# Side-chain replacements in a minibinder against a Microbacterium LGFP repeat-containing protein

A tryptophan set in a loop rich in glycine and proline was the most distinctive residue of the site studied here. The target was an LGFP repeat-containing protein from Microbacterium, possibly a single domain of it, and the binder was a helical miniprotein of 76 residues. Structures and outcomes alike were computed, not measured, with each change in binding estimated from a predicted interface.

Target sequence: SAGPYRANYLAAGGPSGPWGWPTGAAACRLAGGGCTMSFQAGVVAWSTATGSVLIPQILATEWTRRGATDSALGYPTAPATVSGTVTTQRFQNGTLAYDASTKTYS

Starting binder sequence: DAAEIAALLRQLSPEDQQFIWNVVTDRRPSASSVARARRILRKVTGGRGEERETAILRRLRRLLSPFSPDPADRAR

Modelled complex:
């Protein structure tokens, strides 16, 4: 069933909260055992190791381009943070950042 | 289209959105709660026919099936 995926969504405010409503069906991959689901605010990725974590759309676009759950980064492990013009998020195997001032990823 | 449905739903008040969520994730919603959910949806669909609201609720229930509460969790 939904497990901590549902609990995390409801704790974040549910449909009227920052994730918004889902915009696509959940996709679960047998390799790695996790799931992704698109929402208005971005992509929520879930695994047993990481729980449910929202990837904001600006980062989700690049993560998806790199292969999403099959990317070198793997699943997100912490919420994204903003410092100045840079949005950063930790993943299992590294970090992903977007600098709005230069419009570049790293 | 799920993205179009999501955009319509975000036009509703937070209270109305929560009510729709509760109905579509309930395993056995009452007839009266479903009727109220359809009335709420007509606020944003234009109210031309009841079948659009029913189709929206059916689509949402399929999308949100991972979020339906376990009966044991519901007892808390």
């Amino acid at each position: 069933s939904a497990g901590p995926y549902r609990a995390n969504y409801l704790a974040a405010g549910g449909p009227s909260g920052p994730w918004g409503w889902p915009t696509g069906a959940a996709a679960c991959r047998l390799a790695g055992g996790g799931c992704t689901m698109s929402f208005q605010a971005g992509v929520v990725a879930w695994s047993t190791a990481t729980g449910s974590v929202l990837i904001p759309q600006i980062l989700a676009t690049e993560w998806t381009r790199r292969g999403a759950t099959d990317s070198a980064l793997g699943y997100p492990t912490a919420p994204a943070t903003v410092s100045g013009t840079v949005t950063t998020q930790r993943f299992q195997n590294g970090t992903l950042a977007y600098d709005a001032s230069t419009k570049t990823y790293s | 289209d799920a993205a179009e449905i999501a955009a319509l739903l975000r036009q509703l008040s937070p209270e109305d959105q929560q009510f729709i969520w509760n109905v579509v994730t309930d395993r056995r919603p009452s007839a009266s709660s479903v009727a109220r959910a359809r009335r709420i949806l007509r606020k944003v669909t234009g109210g031309r026919g009841e079948e659009r609201e029913t189709a929206i609720l059916r689509r949402l229930r399929r999308l949100l099936s991972p979020f339906s509460p376990d009966p044991a969790d519901r007892a808390r």

In the starting complex, the target's tryptophan, W21, was surrounded by binder L9 and R10 from helix 1, Q17, I20 and W21 from helix 2, and L60 and L64 from helix 4. Both chains thus had a W21. Nearby, binder F67 lay against a patch formed by Y5, R6 and Y9 of a target helix and the strand residues M37 and F39.

All replacements were made in the binder. Each design was built on and compared with the working design, meaning the best one up to that point, which was initially the starting sequence.

## A3Q+L60S

A3Q+L60S was predicted to be tolerated. In helix 1, binder A3 had only grazed target T23, whereas the longer glutamine rested against it. In helix 4, the small, polar S60 gave up the leucine's contact with target W21. Binder R10 also stopped packing against that ring, while Q17 began to. Gains and losses may have offset each other, and the starting sequence remained the working design.

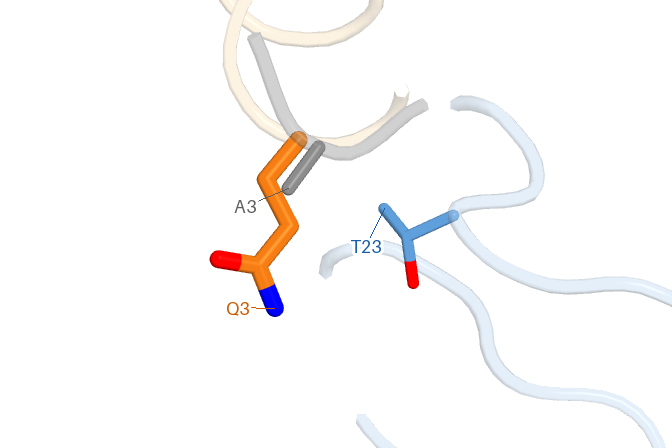
A3Q beside target T23, with the old side chain in gray, the new one in orange and the target in blue. Each close-up shows one of several predicted models, with close polar atoms joined by dashes; the description keeps to bonds found in a majority of the models.

## I20F+L64M

With I20F+L64M, the modelled interaction stayed about as strong. Binder F20 in helix 2 met target W21 as the isoleucine had, and M64 in helix 4 kept the leucine's contacts with target W21 and P22. Both replacements preserved hydrophobic character and reached no new partner, consistent with the unchanged outcome. Neither was retained.

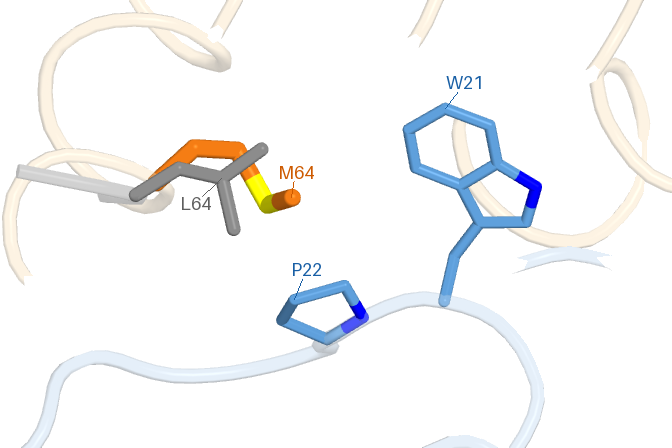
L64M with target W21 and P22.

## L64A

L64A gave a better predicted binder. The leucine had lain against target W21 and P22, but the alanine made no persistent contact with the target. Binder W21 picked up a contact with target P22, and binder L63 lost one with target A25.

The contacts alone did not explain the gain. Since methionine had behaved like leucine in the preceding pair, one possible reading was that a long side chain at position 64 crowded the target loop, and that a short one let neighboring residues settle against it. The L64A variant became the working design.

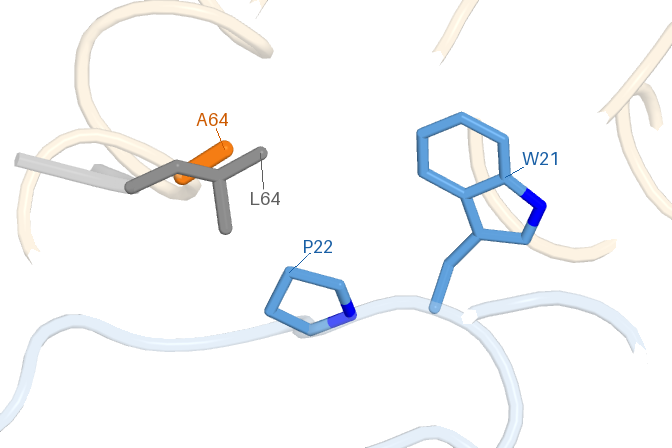
L64A with target W21 and P22.

## W21F

Binder W21F left predicted binding essentially unchanged. The tryptophan in helix 2 had touched target Y9, P15, W21 and P22. Phenylalanine kept Y9, P15 and W21 and exchanged P22 for L10, while binder L63 also lost contact with P22. A smaller aromatic ring apparently served this largely nonpolar surface about as well as the indole. The replacement was not adopted at this point.

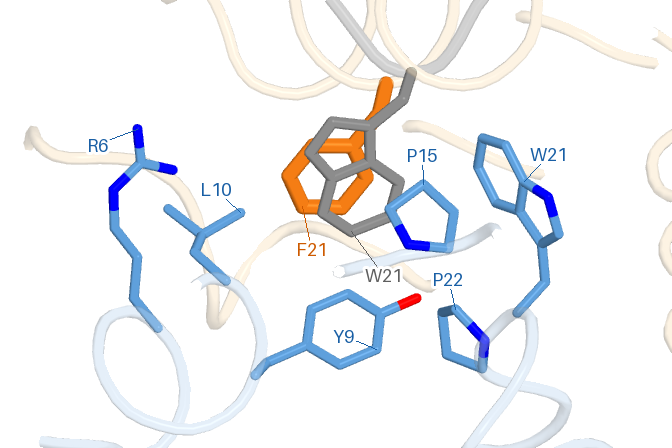
Binder W21F among target R6, Y9, L10, P15, W21 and P22.

## L9V+P66W

L9V+P66W was neither a better nor a poorer predicted binder. Binder V9, though shorter than leucine, still reached target W21. In helix 4, P66 had rested on target M37, whereas the much larger tryptophan lay against target A2, A26 and C28. Elsewhere, packing was lost between binder R10 and target W21 and between binder L63 and target P22. Reaching new surface brought no net benefit, and the pair was set aside.

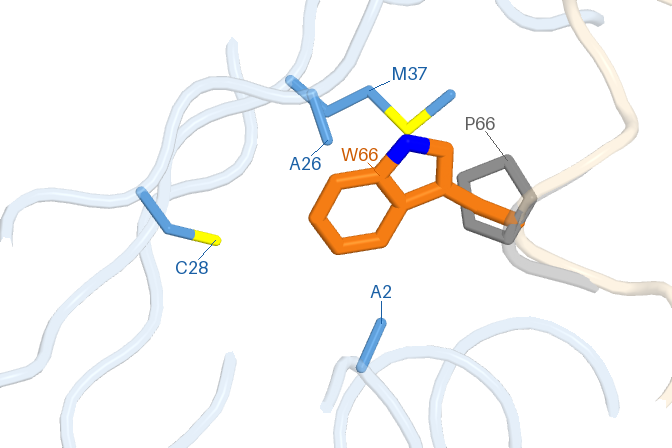
P66W with target A2, A26, C28 and M37.

## R10M+I20K

R10M+I20K was predicted to be severely damaging. Binder R10 had donated hydrogen bonds to the backbone of target P15 and G17 and had lain along S16, W21 and Q40, while binder I20 had leaned on target W21. The variant could not be placed on the target with confidence, so no new contacts could be assigned.

Methionine lacks the guanidinium group that suits exposed backbone carbonyls, and lysine would bring a charge to a previously nonpolar contact. Either replacement, or both, could have caused the loss. The working design was kept.

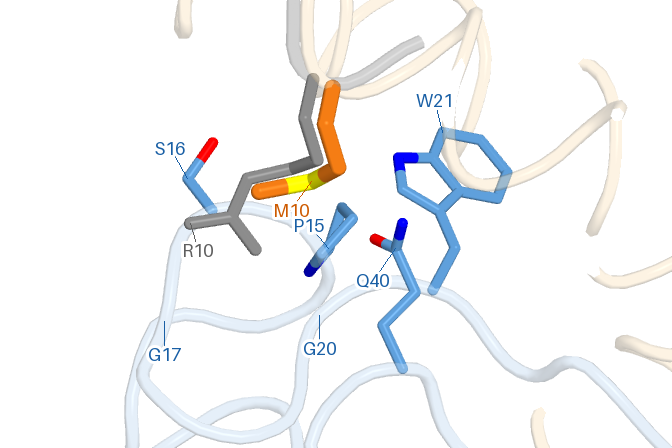
R10M with target P15, S16, G17, G20, W21 and Q40.

## W21F+F67L

W21F+F67L was predicted to improve binding. Binder F21 again traded target P22 for L10 while keeping Y9, P15 and W21. In helix 4, L67 retained the phenylalanine's contacts with target Y5, Y9, M37 and F39, along with the backbone hydrogen bond to R6. It no longer packed against R6 but reached P22. Binder P69 now lay against target R6, and binder Q17 against target W21.

Because W21F alone had been neutral in the same background, the gain pointed to F67L, either by itself or in cooperation with F21. Leucine may have fitted the hydrophobic patch more closely than a rigid ring, while covering the proline that F21 had left. Both replacements joined L64A in the working design.

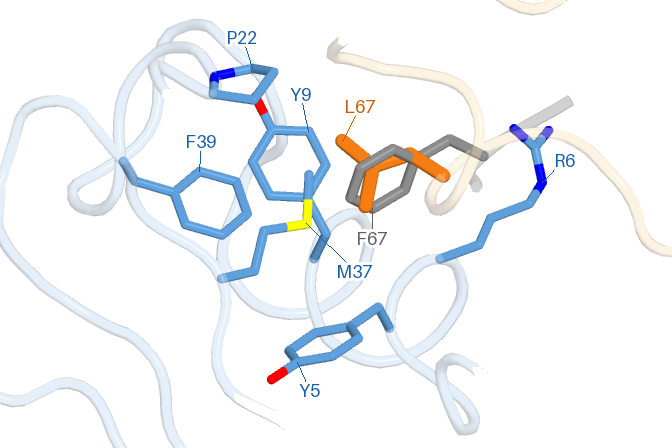
F67L among target Y5, R6, Y9, P22, M37 and F39.

## R10Y+Q17R

With R10Y+Q17R, the modelled interaction became much weaker. Binder Y10 merely brushed target Q40, having lost the arginine's hydrogen bonds to the P15 and G17 backbone and its packing against S16 and W21. Binder Q17 had contacted target S16 and hydrogen bonded to target W21; R17 instead lay on P15 and bonded to S16. Binder L67 also lost target F39.

New contacts from binder Q18 to target P15 and from binder L63 to target T23 did not compensate, and the pair was discarded. As with R10M+I20K, a large loss accompanied removal of R10, which suggested that its hold on the loop mattered, although it was never replaced alone.

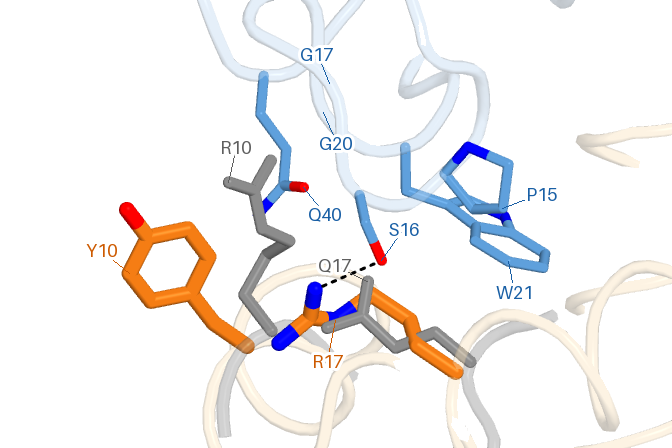
Q17R and R10Y with target P15, S16, G17, G20, W21 and Q40.

## N22D

N22D had no appreciable effect on predicted binding. Neither asparagine nor aspartate at this helix 2 position made lasting contact with the target, so the added negative charge had no evident partner there. The working design kept N22.

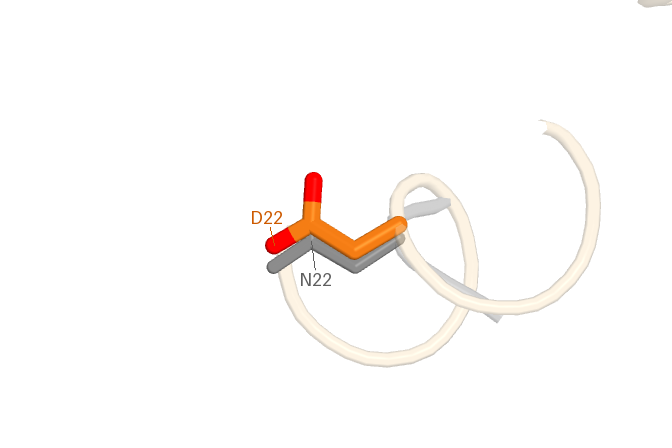
N22D, with no target residue close enough to be shown.

## F21I

F21I was predicted to diminish binding. Binder I21 still touched target Y9, P15 and W21 but no longer reached L10. That loss was probably not the whole explanation, since tryptophan had matched phenylalanine without touching L10. More likely, a flat aromatic side chain covered the target's tyrosine, proline and tryptophan rings better than a compact, β-branched one. F21 was retained.

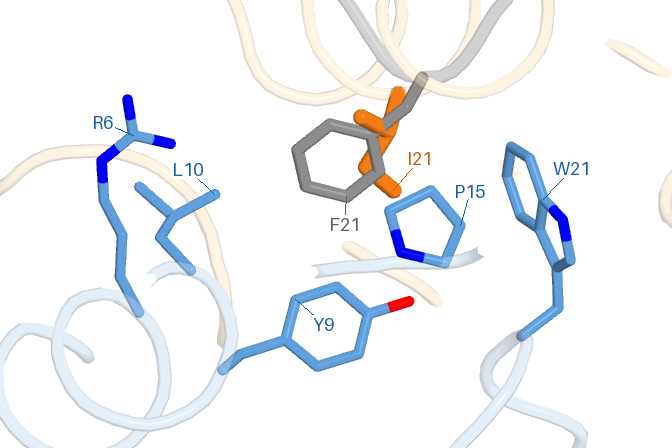
F21I with target R6, Y9, L10, P15 and W21.

## Q18R+I20V

Q18R+I20V was a comparable predicted binder to the working design. In helix 2, Q18 had only skimmed target P15, and the longer arginine passed near L10, G13, G14 and P15 without engaging them firmly. Binder V20 preserved the contact with target W21. Together with the earlier phenylalanine variant, this suggested that position 20 accepted hydrophobic side chains of various sizes. Neither replacement was carried forward.

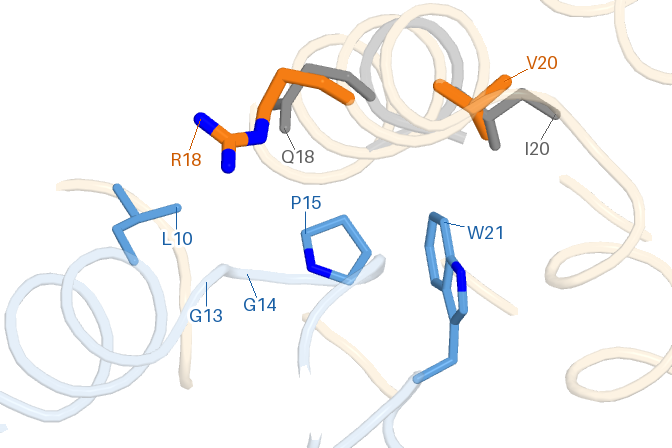
Q18R and I20V with target L10, G13, G14, P15 and W21.

## S68R+D73E

The modelled interaction held steady with S68R+D73E. Binder S68, in the loop after helix 4, had been in marginal contact with target R6, and arginine added only an equally faint contact with target A2. In helix 5, E73 came just within reach of target R6, which D73 had not, but no salt bridge was seen. The pair was not kept.

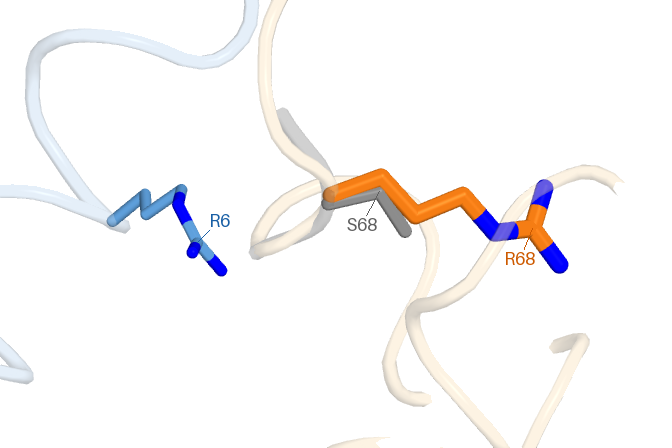
S68R near target R6.

## D73E

D73E alone was likewise predicted to be neutral. Neither the aspartate nor the glutamate held a contact with the target, so the faint approach to target R6 did not recur. Lengthening this acidic side chain appeared insufficient to engage the arginine, and D73 stayed.

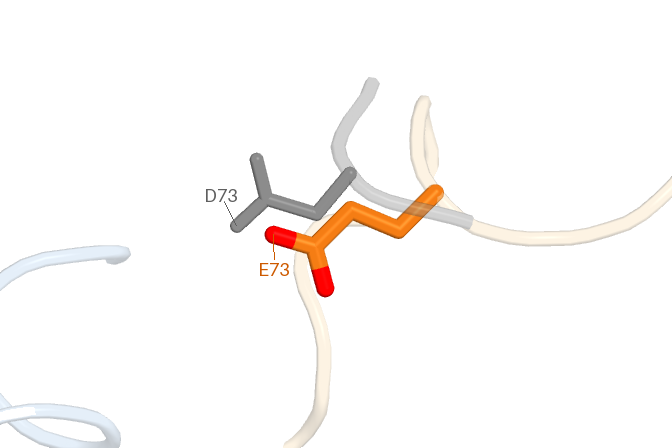
D73E, with no target residue near enough to be drawn.

## L63A+L67V

L63A+L67V was a far poorer predicted binder. Binder L63 had rested on target G24, whereas alanine made only glancing contacts with P22, G24 and M37. Binder V67 kept target Y5, Y9 and M37 and the backbone hydrogen bond to R6, and added packing against R6, but fell short of P22 and F39. Binder P66 gained a contact with target A25.

Shortening both leucines probably left the hydrophobic face of helix 4 underfilled, though their contributions could not be separated. Both leucines remained in the working design.

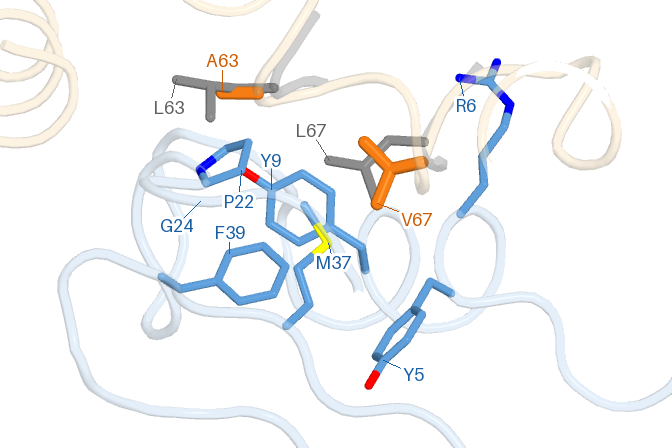
L67V and L63A with target Y5, R6, Y9, P22, G24, M37 and F39.

## L9A

L9A was predicted to be tolerated. The leucine had lain against target W21, while alanine only grazed W21 and Q40. Binder I5 came into contact with target W21, T23 and Q40, and may have compensated. Meanwhile, binder A6 lost its packing and backbone hydrogen bond with Q40, and binder R10 also lost Q40. Helix 1 thus seemed able to rearrange its contacts at little cost. L9A was not adopted.

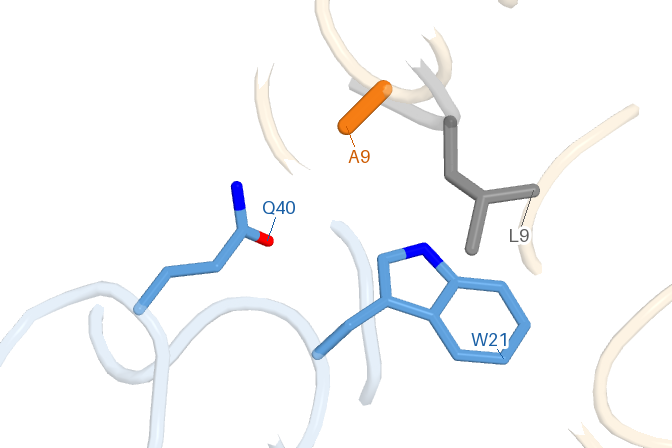
L9A with target W21 and Q40.

## D1S

D1S made no clear difference to the modelled interaction. The binder's N-terminal residue had no stable contact with the target as either aspartate or serine, so removing the side-chain charge altered no direct interaction. The working design was unchanged.

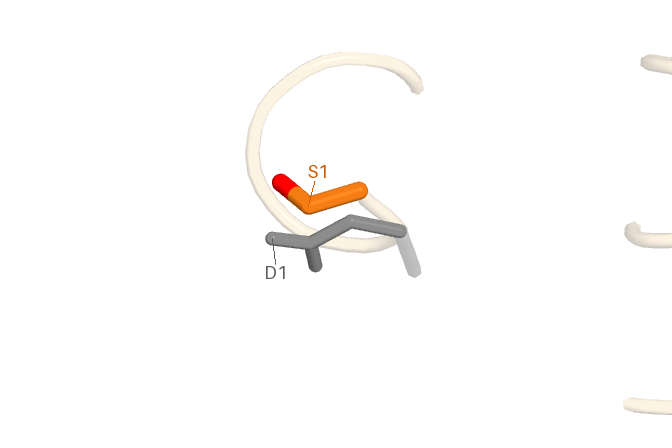
D1S, with no target residue within drawing distance.

## L9W+S68Q

L9W+S68Q was predicted neither to boost nor to impair binding. Binder W9 kept the leucine's contact with target W21, reached P15 and hydrogen bonded to its backbone. Binder Q68, like the serine, only brushed target R6. Binder I5 gained target W21, and the backbone of binder P14 bonded to target S16.

Against these gains, binder R10 lost target Q40, and binder Q17 stopped packing against target S16 and moved its hydrogen bond from target W21 to S16. The interactions appeared to be redistributed with no net gain, and the pair was not retained.

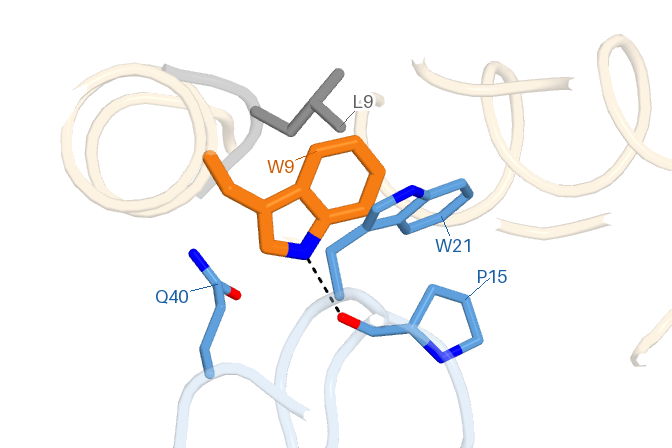
L9W with target P15, W21 and Q40.

## The final design and what the target favored

The best design carried W21F+L64A+F67L. It was a far better predicted binder than the starting sequence, and its interface was modelled with confidence.

Final binder sequence: DAAEIAALLRQLSPEDQQFIFNVVTDRRPSASSVARARRILRKVTGGRGEERETAILRRLRRLASPLSPDPADRAR

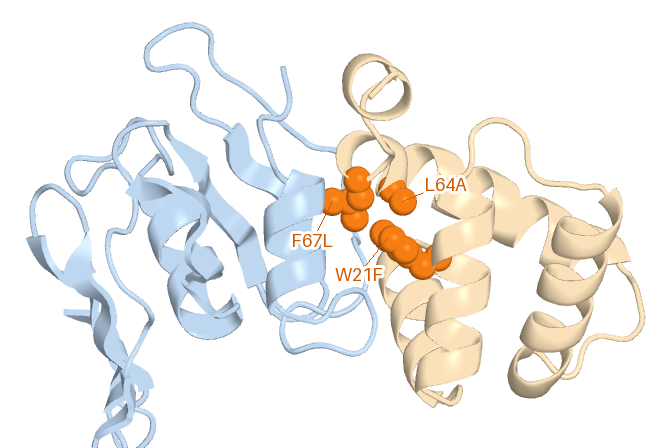
The final complex, with the target in pale blue, the binder in pale orange and the side chains of W21F+L64A+F67L as orange spheres.

Around target W21 and its loop, the predictions favored arginine at binder position 10, hydrogen bonding to the backbone of target P15 and G17, and an aromatic residue at position 21, lying against target Y9, P15 and W21. Binder Q17 supplied a hydrogen bond to the target tryptophan, though that bond could be traded for another. Position 20 accepted isoleucine, valine or phenylalanine.

On helix 4, the predictions favored leucine at 67, reaching target Y5, Y9, P22, M37 and F39, together with leucine at 63 over target G24 and the small alanine at 64. Binder position 9 tolerated side chains from alanine to tryptophan, and peripheral replacements at 1, 18, 22, 68 and 73 brought no predicted benefit.

The predictions argued against isoleucine at 21, a long side chain at 64, and shortening L63 and L67 together. They also argued against removing R10, placing lysine at 20 or placing arginine at 17, with the caution that these were tested only in pairs.